# Changes to a minibinder against a CBS domain protein

The target is a putative inosine monophosphate dehydrogenase-related protein of the CBS domain family, from Flavobacteriia.

Target sequence: MGIKNFMGKRETAANVPQKFQVKDFMTRKLITFSPDQGITEVMDILLKQRITGGPVVDANNQLVGIISDTDLMHVIGESRYHNMPVGNRLVSDYMSLQPATIDEEADIFDAAARFLKTGHRRFPVTSEGKLIGQISRMDVIIAATKLKGDQWR

Starting binder: MEFDFSDIRKAYNAIRNLRRSGDPELFEAVRTGDLSRFDLAPVQREFYRAAHRNWDKVEPVLRQ

Co-folded model of the target and the binder:
Amino acid sequence: MGIKNFMGKRETAANVPQKFQVKDFMTRKLITFSPDQGITEVMDILLKQRITGGPVVDANNQLVGIISDTDLMHVIGESRYHNMPVGNRLVSDYMSLQPATIDEEADIFDAAARFLKTGHRRFPVTSEGKLIGQISRMDVIIAATKLKGDQWR
Amino acid sequence: MEFDFSDIRKAYNAIRNLRRSGDPELFEAVRTGDLSRFDLAPVQREFYRAAHRNWDKVEPVLRQ
């Protein structure tokens, strides 16, 4: 049956496939960093936790950056070639300052489009600027497999 | 002559980020010092202001 749409109005939409928002599939347990954290501590955490980076949040849990192993190559390169002072090297000195994010209410198809457009492997997920999780390509694939009978018709 | 290494380091990161992002409106806003149209967290604004203050010293180095 399902003439979609029968009338296409909201009343029928209430009985059709569930909405699939990024917040329903994202990873919520994250390792985060602060802008005033020392960069060598971050290096140790990345190695110990076997991760390549993570979001940087302020005291109000606002997302203010992303720090990654790529950013840390600048620390290493600078120590060798520029002879710049190494004291007080902070996460904020090396982090990405305009992190690319996805809003919590975006649907997984919006997320897939962003992955295709940008080539990123994951995005921080925010709600009004506050960090609430992270969505990866694998999270989107998992979500899509749950939609197969409902959304792919 | 006063030389603030912390301020220069902030400028380096900020300008490096601008070149990586490819956002021409933000790039020009930072270069001219008029950030009023952008909703920036305090740490982001601080770094972009440092970039503006040190633009002539830092941007040519990173342009290579």

All structures and binding effects here are model predictions, and experiments might show something different.

Trial 1. The binder takes Arg9Gln in helix 1 and Leu26Ala in helix 2. Arg9 forms a salt bridge with target Asp93 while lying near the like charge of target Arg89, and Leu26 rests against target Gln98. The variant comes out far behind the starting design in the prediction. It has no reliable placement on the target, so no new contacts can be assigned. Neutral glutamine cannot keep the salt bridge and alanine offers less packing surface, and either loss may matter.

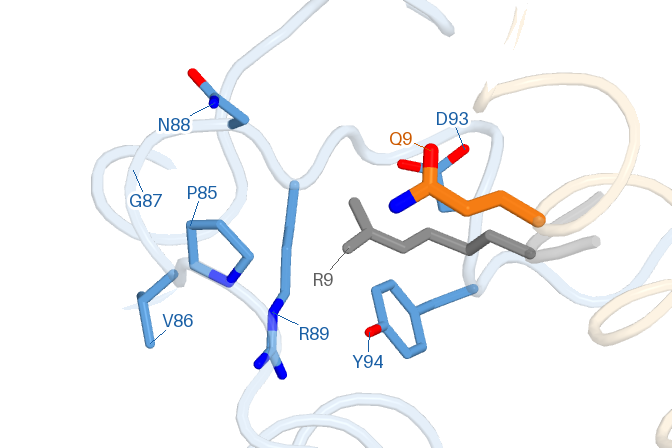
Arg9Gln near target Arg89 and Asp93, with the old side chain gray, the new one orange and target residues blue. Only one of the repeated predictions is pictured each time, with dashes for its possible hydrogen bonds; only those that persist from model to model count as bonds in the text.

Trial 2. Arg9Gln is now paired with Arg16Asn, both in helix 1. In the starting binder, Arg9 pairs with target Asp93 and Arg16 lies against target His74. In the prediction, this pair falls far behind the start. Its position on the target is uncertain. Shortening both arginines plausibly costs reach as well as positive charge beside an acidic part of the target.

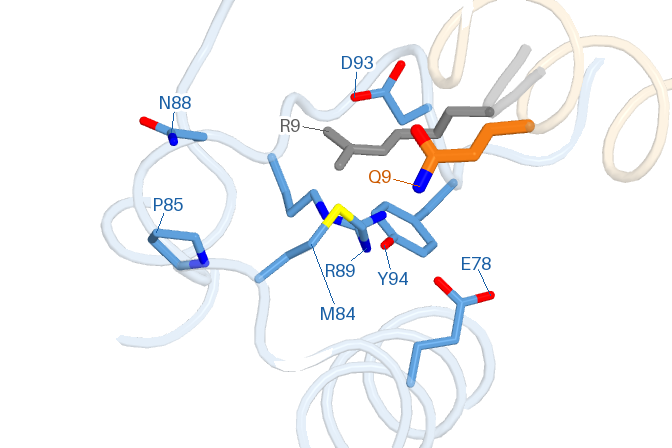
Arg9Gln with target Glu78, Arg89, Asp93 and Tyr94.

Trial 3. Helix 1 receives Lys10Glu and Arg20Ala. Lys10 only grazes target Asp93, whereas Arg20 makes a salt bridge with target Asp71. The prediction puts the result far behind the starting design, and no dependable complex emerges. Alanine cannot pair with an aspartate, and glutamate could be repelled by one, so poorer charge matching is a likely explanation.

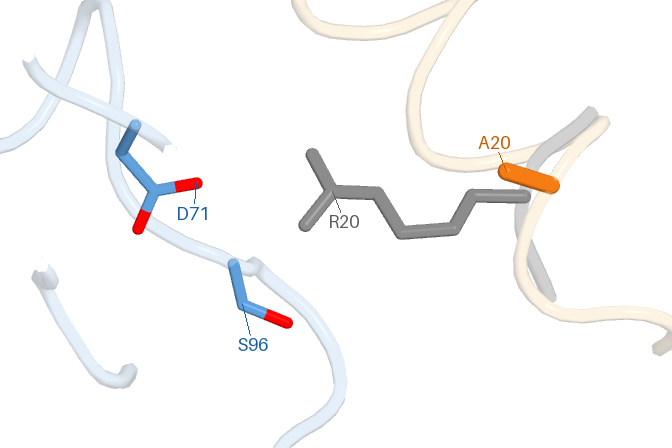
Arg20Ala overlaid on the earlier pose, beside target Asp71 and Ser96.

Trial 4. The changes are Asn17Leu in helix 1 and Leu26Glu in helix 2. Asn17 hydrogen-bonds to the target backbone at Met95 and Leu97 and sits against target Ser96 and Leu97, while Leu26 touches target Gln98. This design comes out far behind the start in the prediction, with its contacts unresolved. Leucine is close to asparagine in size but has no amide, so it might cover the target's backbone polar groups without satisfying them. The new charge at position 26 may also contribute.

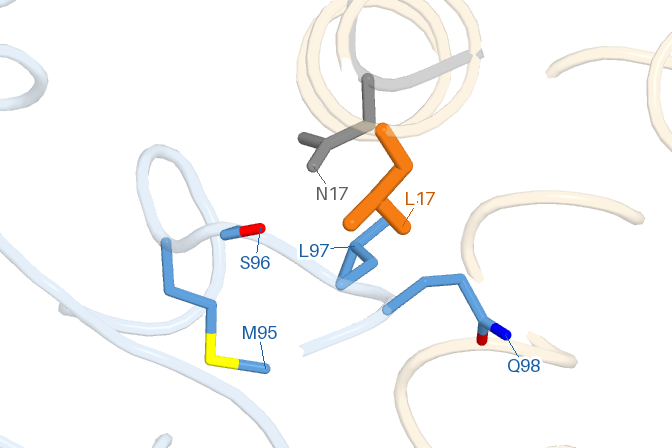
Asn17Leu superimposed on the earlier pose, along target Met95 to Gln98.

Trial 5. Asn13Leu in helix 1 accompanies Tyr48Phe in helix 3. Asn13 hydrogen-bonds to the backbone of target Ser92, Asp93 and Met95 and nestles against target Asp93 and Tyr94. Tyr48 leans on target Leu97. Against the start, the variant lands far behind in the prediction. No trustworthy binding mode is found. Phenylalanine keeps the ring for packing, which makes the lost Asn13 amide the more obvious suspect, though the two changes are not separated.

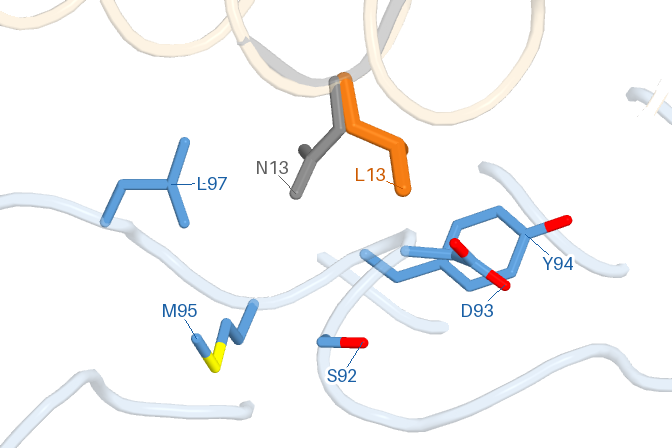
Asn13Leu laid onto the earlier pose, among target Ser92, Asp93, Tyr94 and Met95.

Trial 6. Phe5Leu, Arg9Trp and Asn13Tyr all fall in helix 1. Phe5 has no lasting target contact, Arg9 pairs with target Asp93, and Asn13 bonds to the target backbone around that aspartate. Together they come out far behind the starting design in the prediction. The binder cannot be placed with confidence. Bulky aromatic rings may fit poorly where an arginine and a small amide make specific polar contacts.

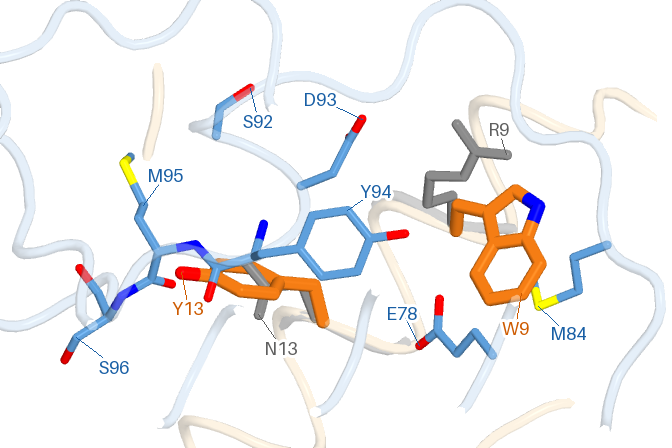
Asn13Tyr and Arg9Trp overlaid on the earlier pose, near target Met84, Asp93 and Tyr94.

Trial 7. This trial combines Arg9Ala in helix 1 with Val43Tyr in helix 3. Arg9 supplies the salt bridge to target Asp93, and Val43 fits against the nonpolar side chains of target Val64 and Met95. The prediction leaves the combination far behind the start, without a well-defined interface. Alanine gives up the charge pair, and tyrosine may be too large for the space that valine occupies.

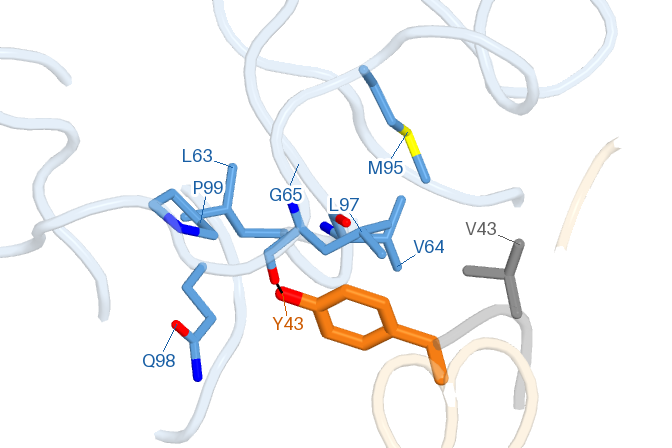
Val43Tyr with target Val64, Met95 and Leu97.

Trial 8. Ala11Leu goes into helix 1 and Phe47Tyr into helix 3. Ala11 makes no consistent contact with the target, while Phe47 lies across target Ser92, Asp93 and Leu97. The variant comes out ahead of the start in the prediction and becomes the best design so far, with both changes carried forward. Tyr47 retains the ring's packing and adds hydrogen bonds to target Ser92 and Asp93, including the Asp93 backbone. Leu11 still has no steady target contact. Elsewhere, binder Arg16 gains a hydrogen bond to the target Asp93 backbone, binder Arg20 settles against target Ser96, and binder Gln44 against target Val64. A hydroxyl seems well suited to this boundary between nonpolar and polar surface. Leu11 could also help through the binder's own fold, so the gain cannot be assigned to tyrosine alone.

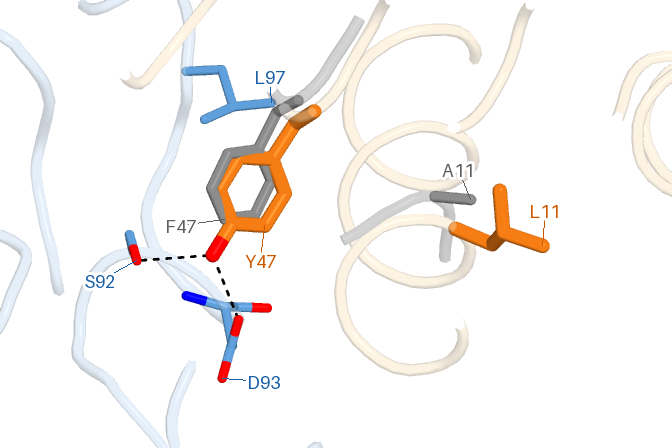
Phe47Tyr and Ala11Leu, shown with target Ser92, Asp93 and Leu97.

Trial 9. Arg16Leu in helix 1 is tried with Leu26His in helix 2. Arg16 now touches target His74 and bonds to the backbone of target Asp93, while Leu26 only brushes target Gln98. In the prediction, the pair ends up far behind the best design so far. Its docking is too uncertain to describe. A leucine side chain cannot make the backbone hydrogen bond, which may account for part of the loss.

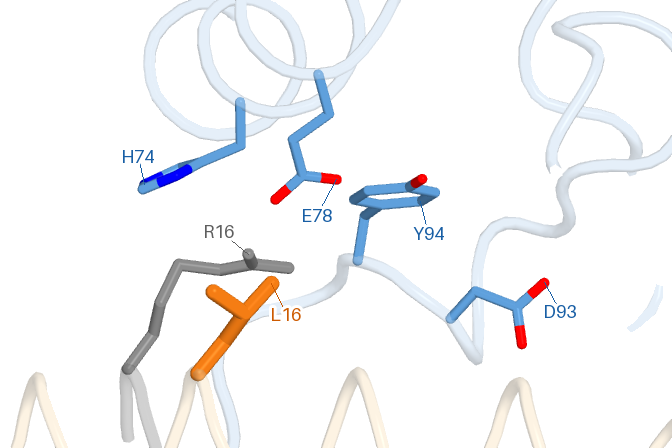
Arg16Leu near target His74, Glu78 and Asp93.

Trial 10. Helix 1 takes Arg9His, Arg16Asn and Asn17Tyr. Arg9 at this stage bonds to the backbone of target Pro85 and lies along target Arg89 and Asp93. Arg16 reaches target His74 and Asp93, and Asn17 holds the target backbone at Met95 and Leu97. The variant comes out far behind the best design so far in the prediction and lacks a credible bound position. All the new side chains can form hydrogen bonds, but their lengths and shapes probably do not suit the same partners.

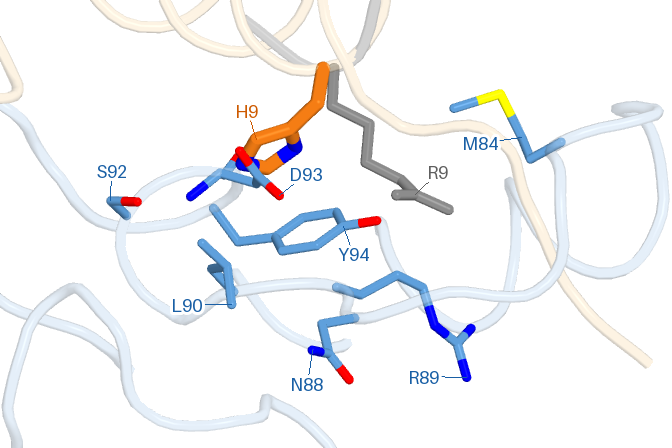
Arg9His superimposed on the earlier pose, beside target Asn88, Arg89 and Asp93.

Trial 11. Val43Ile and Gln44Tyr alter neighbours in helix 3. Val43 contacts target Val64 and Met95, and Gln44 both touches target Val64 and Leu97 and hydrogen-bonds to their backbones. The prediction places this design far behind the best design so far, with no clear arrangement on the target. Tyrosine is unlikely to reproduce the bridge made by glutamine's amide, and isoleucine's extra carbon could add crowding.

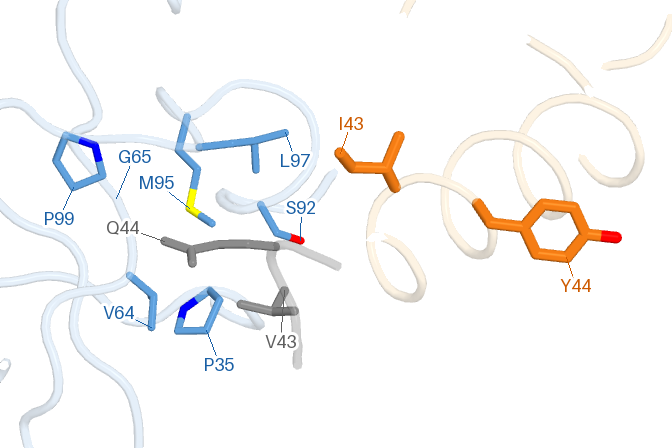
Gln44Tyr and Val43Ile laid onto the earlier pose, with target Val64, Met95 and Leu97.

Trial 12. The changes are Arg9Lys, Tyr12Phe and Asn13Asp in helix 1. Arg9 contacts target Pro85, Arg89 and Asp93, Tyr12 skims target Glu78, and Asn13 bonds to the backbone of target Ser92, Asp93 and Met95. The set falls far behind the best design so far in the prediction. No reliable contacts can be read. Although the swaps look conservative, aspartate loses asparagine's hydrogen-bond donor and brings negative charge next to target Asp93, while lysine lacks arginine's broad, flat donor group. Either could disrupt this patch.

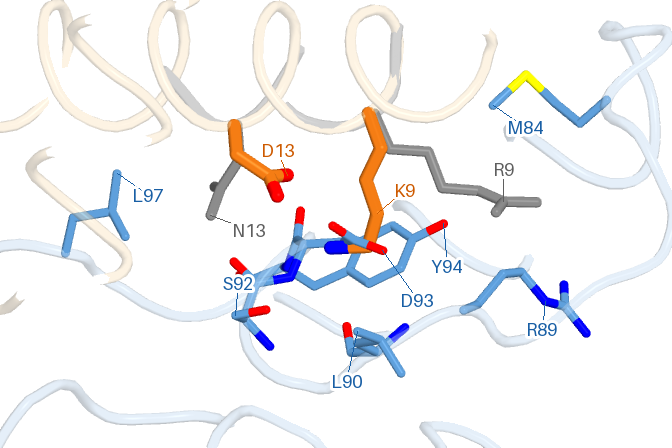
Arg9Lys and Asn13Asp overlaid on the earlier pose, near target Arg89, Ser92 and Asp93.

Trial 13. Arg16Gln and Asn17Ser in helix 1 join Leu26Asn in helix 2. Arg16 meets target His74 and Asp93, Asn17 bonds to the backbone of target Met95 and Leu97, and Leu26 lightly touches target Gln98. Compared with the best design so far, the variant comes out far behind in the prediction. Its binding mode is unresolved. Glutamine and serine remain polar but are shorter than the residues they replace, which suggests that polarity without the matching reach is insufficient.

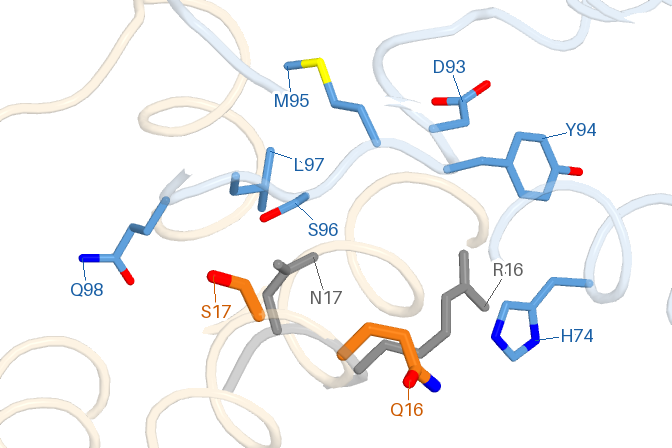
Asn17Ser and Arg16Gln superimposed on the earlier pose, with target His74, Asp93, Met95 and Leu97.

Trial 14. Arg9Phe in helix 1 comes with Tyr47Phe and Tyr48Phe in helix 3. Arg9 bonds to the target Pro85 backbone, and Tyr47 to target Ser92 and Asp93. Tyr48 rests on target Leu97 and now hydrogen-bonds to target Gln98. The prediction has this design far behind the best design so far, without a convincing complex. Phenylalanine can make none of these hydrogen bonds. Since the starting binder forms an interface with Phe47, that reversal alone probably does not explain the result.

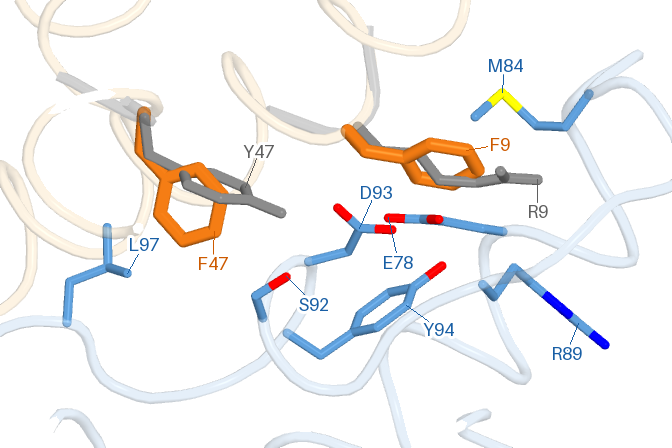
Arg9Phe and Tyr47Phe laid onto the earlier pose, beside target Arg89, Ser92, Asp93 and Leu97.

Trial 15. Leu26Lys in helix 2 is paired with Phe38Tyr in a binder loop. Both original residues make only glancing contact with target Gln98. The pair comes out far behind the best design so far in the prediction, and its placement is uncertain. Such light contacts do not explain so large a loss. An effect on the binder's own packing is possible.

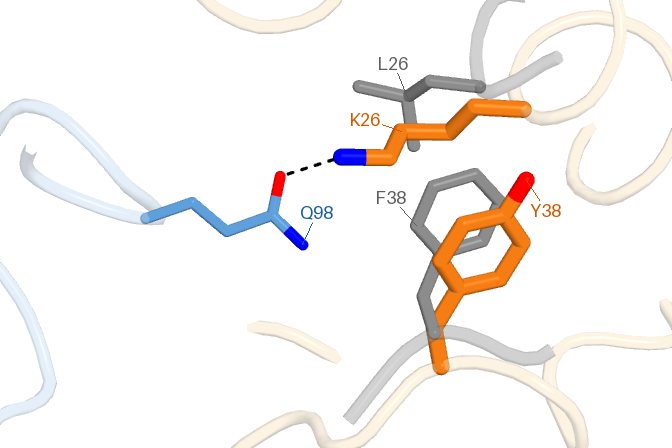
Leu26Lys and Phe38Tyr with target Gln98.

Trial 16. Helix 1 receives Tyr12Trp and Arg16Tyr. Tyr12 just reaches target Glu78, while Arg16 lies against target His74 and bonds to the target Asp93 backbone. In the prediction, the variant finishes far behind the best design so far. It has no dependable interface. Like the asparagine, leucine and glutamine tried at position 16, tyrosine lacks arginine's combination of reach and positive charge. That may be the common cause, although each comes with other changes.

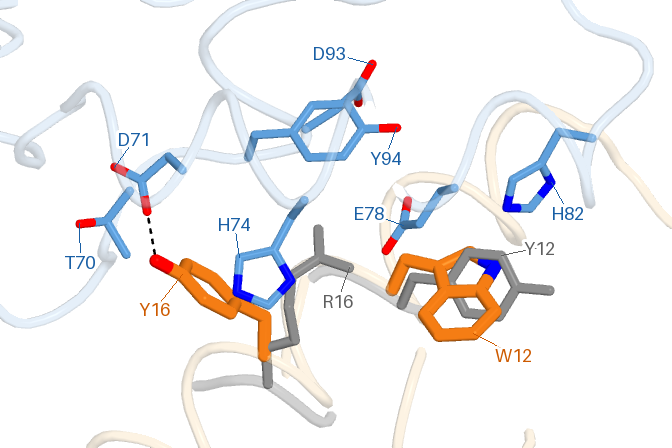
Arg16Tyr and Tyr12Trp near target His74, Glu78, His82 and Asp93.

Trial 17. Tyr12Gln and Ile15Met in helix 1 are combined with Arg49Glu in helix 3. Tyr12 grazes target Glu78, and neither Ile15 nor Arg49 has a persistent target contact. This variant comes out ahead of the best design so far in the prediction, and all three changes are kept. Gln12 still only brushes target Glu78, Met15 and Glu49 make no steady contact, and binder Arg20 loses its packing against target Ser96. The contacts do not explain the gain, which might arise from the binder's internal packing or surface charge.

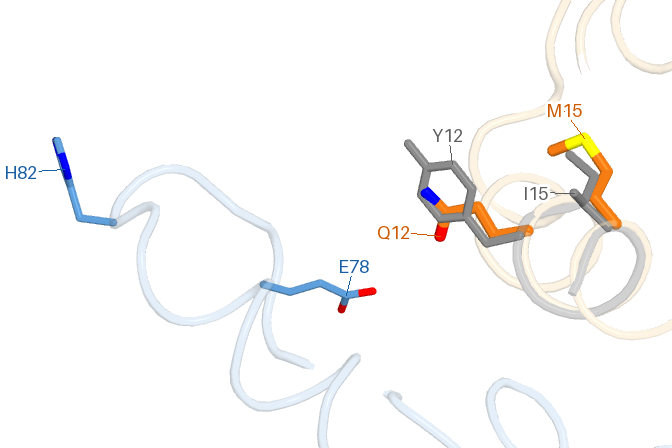
Tyr12Gln and Ile15Met with target Glu78 and His82.

The best design overall is the one from trial 17. It carries Ala11Leu, Tyr12Gln, Ile15Met, Phe47Tyr and Arg49Glu, has a confidently modelled interface, and comes out far ahead of the starting design in the prediction.

Final binder: MEFDFSDIRKLQNAMRNLRRSGDPELFEAVRTGDLSRFDLAPVQREYYEAAHRNWDKVEPVLRQ

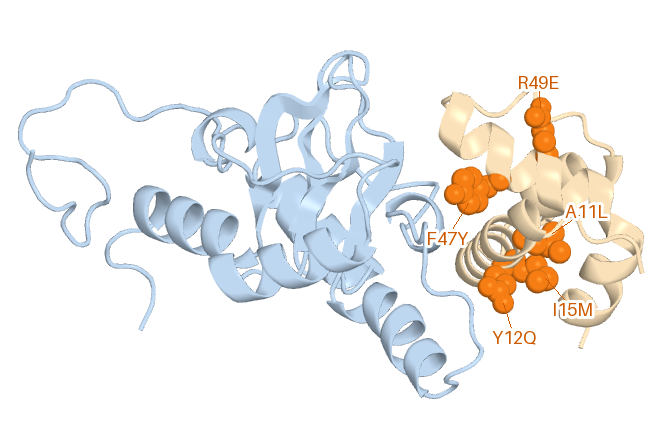
The whole final complex, with the target pale blue, the binder pale orange and the side chains that differ from the start as orange spheres.

Against this target, the predictions favor a binder that hydrogen-bonds to exposed backbone, especially from target Ser92 to Leu97. Amides do much of this work: binder Asn13 and Asn17 in helix 1, and Gln44 in helix 3, which links target Val64 and Leu97. Long, positive side chains complete the helix 1 face, with Arg9 reaching the target backbone at Pro85 and Gly87, Arg16 meeting target His74 and Asp93, and Arg20 pairing with target Asp71.

On helix 3, the predictions favor a compact nonpolar Val43 against target Val64 and Met95, and tyrosines at 47 and 48. Their rings cover target Leu97, while Tyr47 bonds to target Ser92 and Asp93 and Tyr48 to target Gln98. Binder loop residues Leu40 and Ala41 add packing against target Gln98 and Val64, respectively.

The predictions disfavor designs that replace the interface amides or arginines, even with similar residues, enlarge positions 43 and 44, or strip the hydroxyls from Tyr47 and Tyr48. Keeping Leu26 also looks prudent, since every variant that replaces it falls far behind. Because the changes always come in groups, these preferences are firmer for the pattern as a whole than for any single position.